# Substitutions in a minibinder against RadB

The target is DNA repair and recombination protein RadB from the TACK group.

Target sequence: MVPTGCGSLDRLLEGGLPIDGVCLVYGEAETGKTSLAIQCAINSARMDYKVIFIDSDGTFSTRRLSQIAYHDFDKIAPLIILVRPINFQEQAMAIDDLGEYITKKVGLVIVDTITSLYRAELGGPKETFELNRELSRQVAYLAQAAKTHKVATLITSQVRSAFEEEHVSVEPVATRVLRFWSDVVINLRPTGQRRVMRALVEKHPKHKHLLSCYLTIERTGIHDHRR

Starting binder: EDLEELAKKLAKEIIKLFKQFKNNKKDLKEALMEFLEENLGDDEEEAEDFVDLLMDFMDFGDDDDNEDDFLEFVFEMLLGFMERARRRRRRRR

All structures here are computed, so every outcome is a prediction rather than a measurement.

## D to F at position 69

Problem: Does an aromatic ring suit this spot on the binder's helix 4?

Solution: The candidate ranks far worse than the start, which remains the running best. Binder D69 rests against target F129, but with phenylalanine the model cannot place the binder reliably, so contacts offer no explanation.

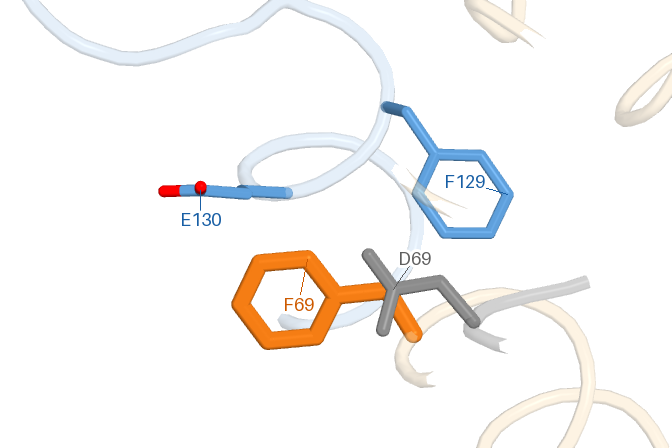
D to F at position 69 near target F129 and E130, with the old side chain gray, the new orange and the target blue. Each close-up shows one of several predicted models, with close polar atoms joined by dashes; some don't hold up in repeat predictions, and the text doesn't count them.

## F to Y at position 73, R to K at 84, R to Y at 91

Problem: How does helix 4 take two tyrosines and a lysine?

Solution: Predicted binding is weaker. Position 73 leaves target R133 and only grazes S136. Binder K84 keeps arginine's contacts, while Y91 reaches target P205 and K206. The lost packing may matter, but no substitution is isolated.

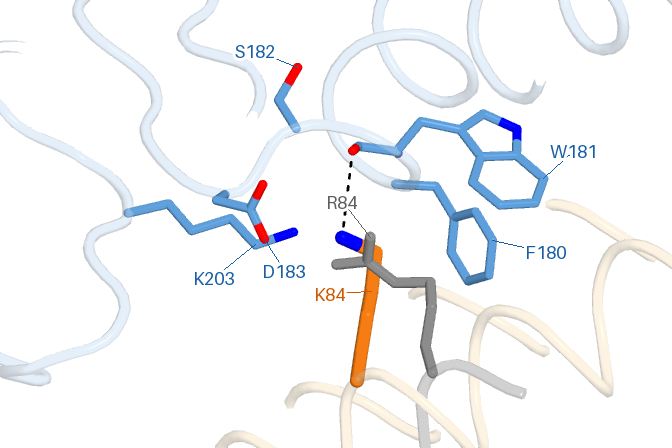
R to K at position 84 near target W181 and D183.

## D to G at position 63, E to Q at 72, M to Q at 77

Problem: What do a loop glycine and two helix 4 glutamines do?

Solution: They are expected to hurt. Position 77 trades packing against target F180 and W181 for hydrogen bonds to S136 and W181, perhaps a poor exchange beside aromatic rings. Binder Q72 leans on target R133, and position 63 stays unengaged.

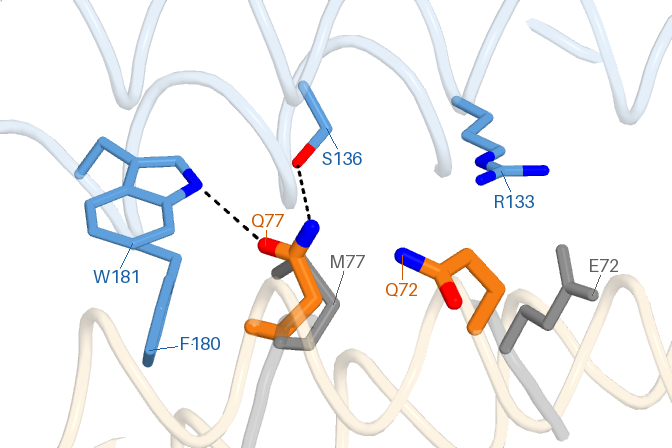
M to Q at position 77 and E to Q at 72 near target R133 and W181.

## D to V at position 65

Problem: Does a loop residue without steady target contact matter?

Solution: Yes, this candidate ranks better and becomes the running best. Binder V65 now meets target F129, whose ring probably favors a nonpolar neighbor over a charged one.

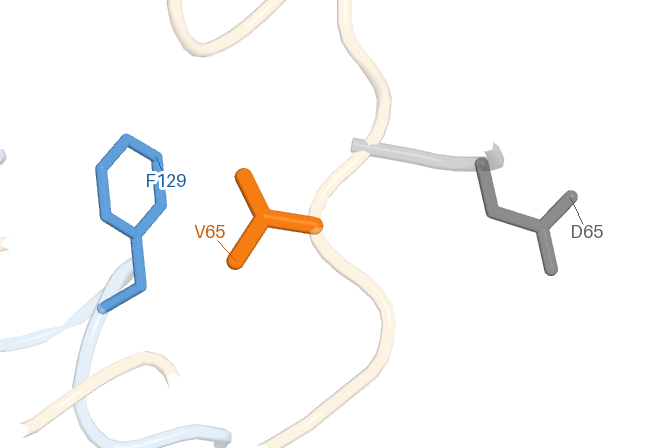
D to V at position 65 near target F129, with the old binder overlaid on the new pose.

## D to N at position 56, F to L at 81, R to K at 84

Problem: How do conservative substitutions in helices 3 and 4 fare?

Solution: Predicted binding is much weaker. Position 56 loses its salt bridge to target R176, and position 84 loses target D183 and W181. Binder L81 still touches target F180. The broken charge pairs are plausible causes.

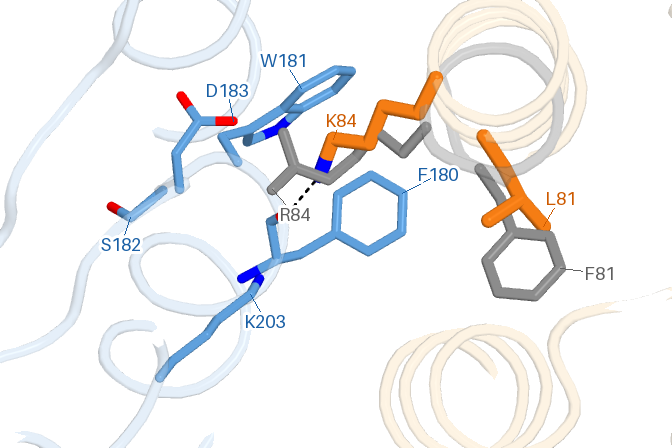
R to K at position 84 and F to L at 81 near target F180 and D183.

## F to L at position 60, G to A at 61, G to A at 80

Problem: What follows when a ring and two helical glycines are replaced?

Solution: The candidate ranks far better and is the new running best. The pose shifts, and position 60, previously against target V173, also reaches T128, F129 and N132. Binder A61 and A80 settle against target F129 and W181, respectively, which the glycines only brush. Alanine may also steady both helices.

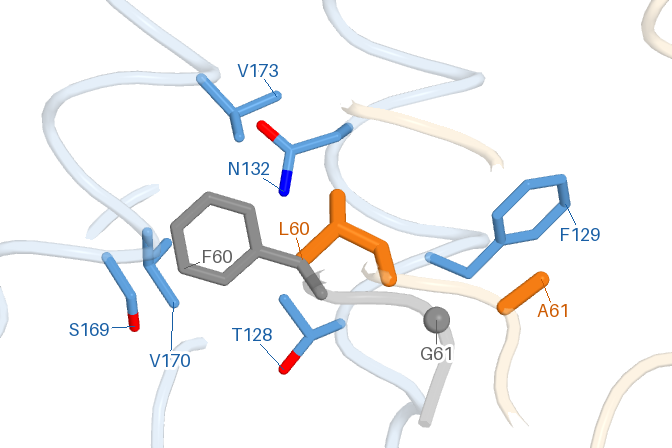
F to L at position 60 and G to A at 61 near target F129 and V173.

## L to V at position 60, A to L at 61, F to Q at 73

Problem: What does reshaping the binder around target F129 do?

Solution: By the model, binding is less likely. The shorter V60 loses target N132 and V173, suggesting that reach matters. Binder L61 keeps target F129, while Q73 leaves it and hydrogen-bonds to target S136.

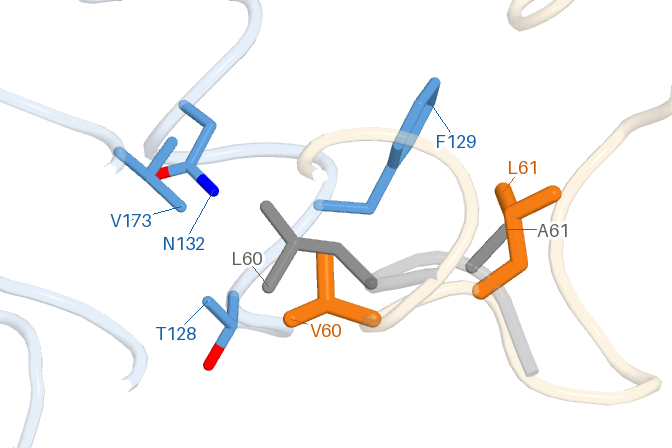
L to V at position 60 and A to L at 61 near target F129 and N132.

## D to A at position 52, F to I at 57, A to W at 80

Problem: What if helix 3 sheds bulk while helix 4 gains it?

Solution: The result ranks far worse. Position 52 loses its salt bridge to target R176. Position 57 retains target F129 but gives up N132, R133, V173 and V177. Binder W80 adds target A140 and Q144, apparently too little compensation.

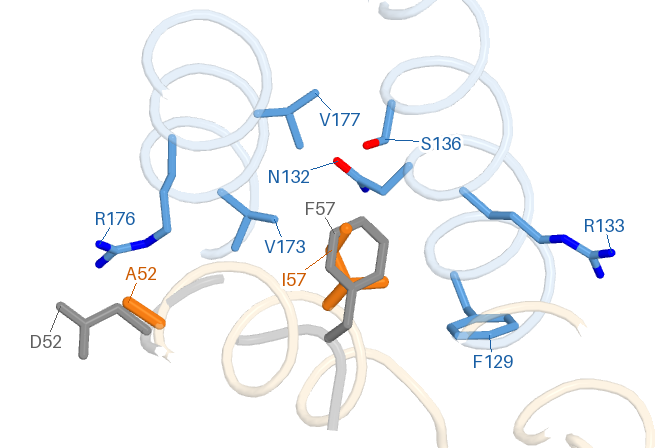
F to I at position 57 and D to A at 52 near target F129 and R176.

## E to H at position 45, D to E at 49, R to E at 84

Problem: How does the interface respond to rearranged charges?

Solution: Predicted binding weakens. Loop position 45 loses its salt bridge to target K208, while position 49 keeps target F180. Binder E84 cannot donate arginine's hydrogen bond to the target F180 backbone, which may contribute.

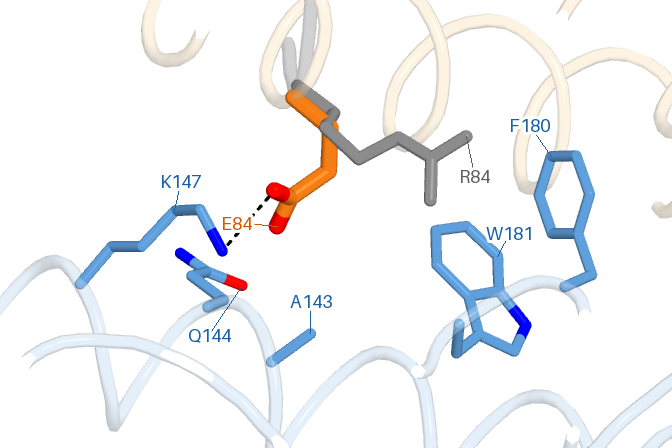
R to E at position 84 near target F180 and W181.

## D to Y at position 52, D to Q at 56, R to W at 84

Problem: What if three charged helical residues become neutral?

Solution: This is expected to hurt greatly. Both salt bridges to target R176 vanish, leaving a hydrogen bond from binder Q56, probably a weaker substitute. Binder W84 touches target W181 but loses the backbone bond to F180.

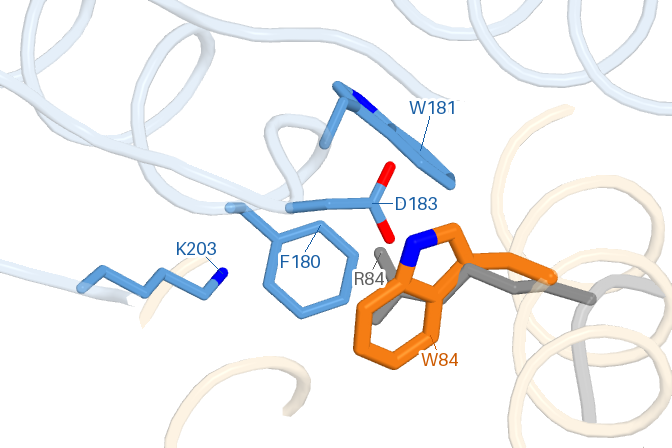
R to W at position 84 near target F180 and W181.

## E to K at position 13, D to E at 69, F to M at 81

Problem: What comes of these substitutions in helices 1 and 4?

Solution: The ranking is essentially unchanged, and the running best stays. Position 13 has no steady contact. Binder E69 pairs with target K126 but approaches the like-charged E130. Binder M81 maintains nonpolar packing against target F180.

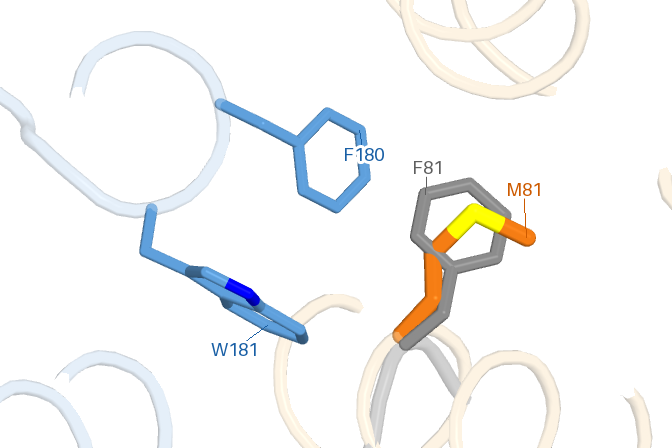
F to M at position 81 near target F180 and W181.

## A to L at position 80, R to K at 84, R to L at 87

Problem: Do two leucines and a lysine suit helix 4?

Solution: The candidate ranks worse. Binder L80 adds target A140, but K84 loses target F180, and L87 leaves target Q144 and scarcely reaches K147. Those losses may outweigh the added packing.

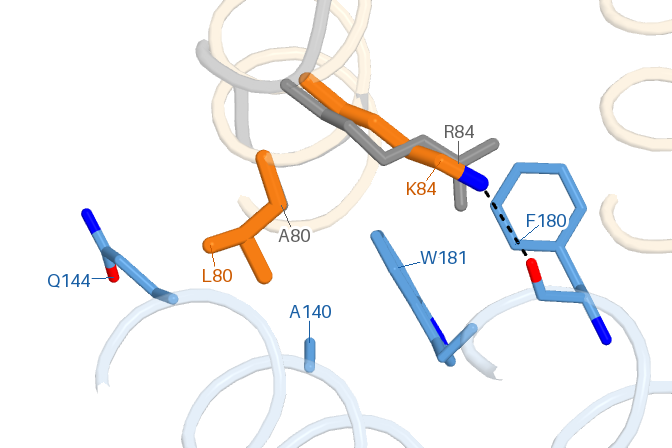
R to K at position 84 and A to L at 80 near target A140 and W181.

## L to S at position 60

Problem: What does a small polar residue do here on helix 3?

Solution: Predicted binding is far weaker. Serine hydrogen-bonds to target N132 but forfeits leucine's packing against target T128, F129, N132 and V173. This lone substitution suggests that the site needs nonpolar bulk.

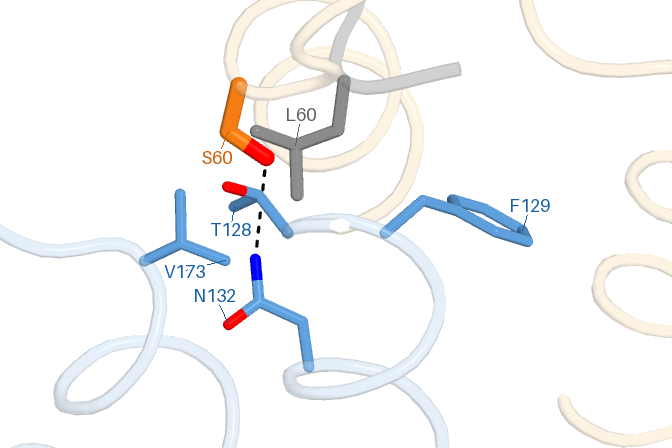
L to S at position 60 near target T128, F129, N132 and V173.

## D to T at position 56, A to K at 61, R to H at 88

Problem: How do these charge changes in helices 3 and 4 play out?

Solution: The model makes binding much less likely. Binder T56 hydrogen-bonds to target R176, but both salt bridges to that arginine disappear. Binder K61 only skims target F129, and H88 loses target D183. Lost charge pairing again seems relevant.

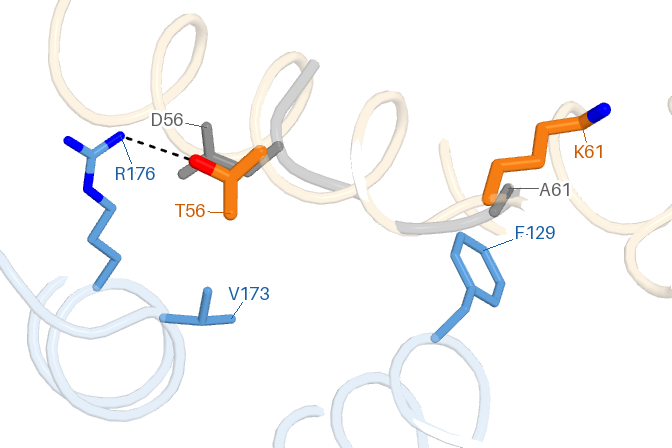
D to T at position 56 and A to K at 61 near target F129 and R176.

## D to A at position 64

Problem: What happens when this loop acid is removed?

Solution: Predicted binding holds about level, so the substitution is not kept. Aspartate grazes target E127, whereas alanine lies against target P125 and K126. Binder L60 meanwhile loses target T128, possibly offsetting the gain.

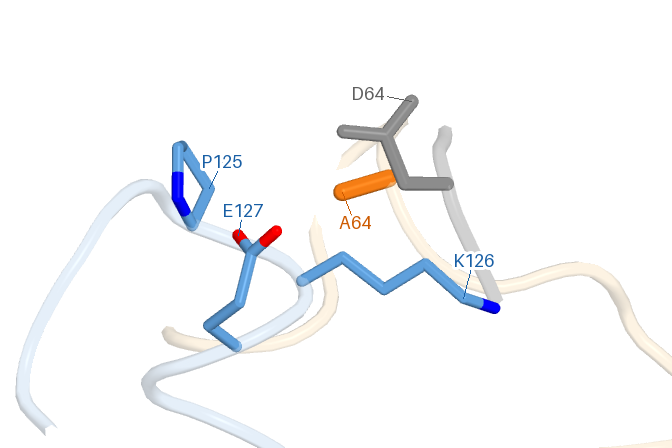
D to A at position 64 near target P125, K126 and E127.

## F to A at position 73, E to W at 83, R to Y at 87

Problem: What if aromatic bulk moves farther along helix 4?

Solution: This is expected to help, and the running best takes all three substitutions. Binder A73 retains target F129 and R133. Position 83 goes from brushing target Q144 to lying against Q144 and K147. Position 87 leaves target Q144, keeps K147 and hydrogen-bonds to D20. The rings plausibly cover the long carbon stems of these polar side chains.

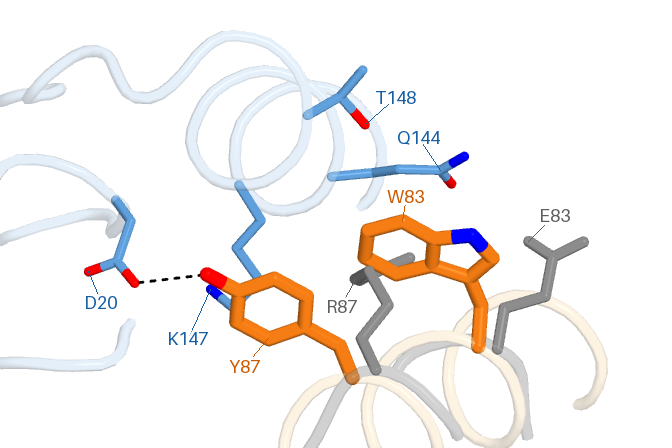
R to Y at position 87 and E to W at 83 near target D20, Q144 and K147.

## E to Q at position 46, D to F at 49, F to Q at 81

Problem: What if the binder presents a ring to target F180 from another position?

Solution: The candidate ranks worse. Positions 49 and 81 both still touch target F180, and loop position 46 loses only glancing contacts. Glutamine may suit that ring poorly, and binder R88 loses its bridge to target D183, but the cause is unresolved.

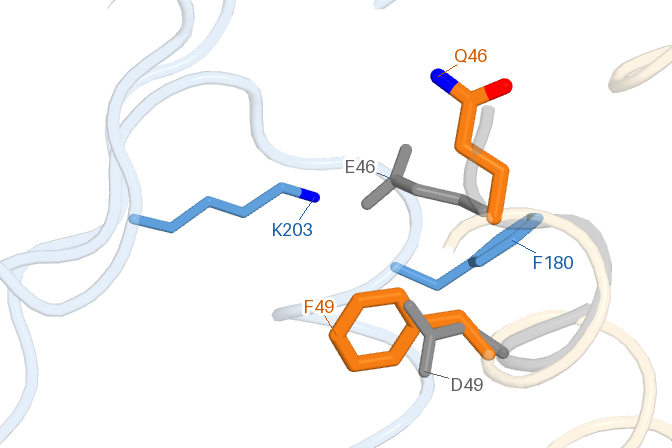
D to F at position 49 and E to Q at 46 near target F180 and K203.

## The final design and what RadB wants

The overall best ranks far better than the start and carries L60, A61, V65, A73, A80, W83 and Y87.

Final binder: EDLEELAKKLAKEIIKLFKQFKNNKKDLKEALMEFLEENLGDDEEEAEDFVDLLMDFMDLADDDVNEDDFLEAVFEMLLAFMWRARYRRRRRR

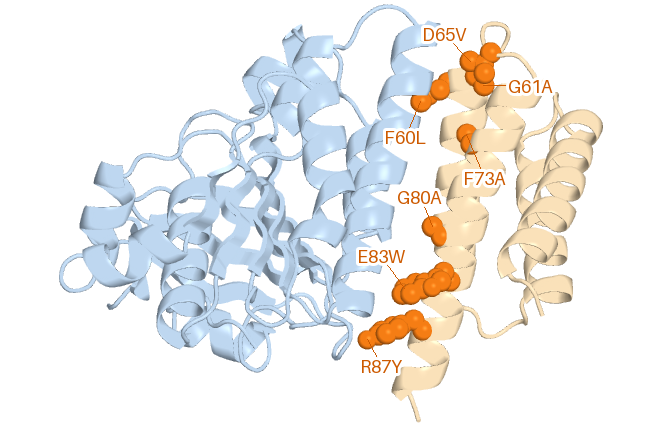
The final complex, with the target pale blue, the binder pale orange and substituted side chains as orange spheres.

The predictions favor nonpolar cover around target F129 and V173, supplied by binder F57, L60, A61, V65 and F70. Single substitutions support L60 and V65 most directly, while most other preferences are inferred from grouped changes.

They also favor acids at binder positions 52 and 56 facing target R176. Target F180 and W181 take nonpolar packing from binder F50, L53, A80 and F81, with methionine apparently tolerated at 81, while binder R84 bonds to the target backbone. Farther along, aromatic residues at binder positions 83 and 87 appear to suit target Q144 and K147.

By the model, the things to avoid are phenylalanine at 69, short or polar residues at 60, and combinations that shrink F57, neutralize the acids at 52 and 56, replace R84, or put glutamine at 77 or 81.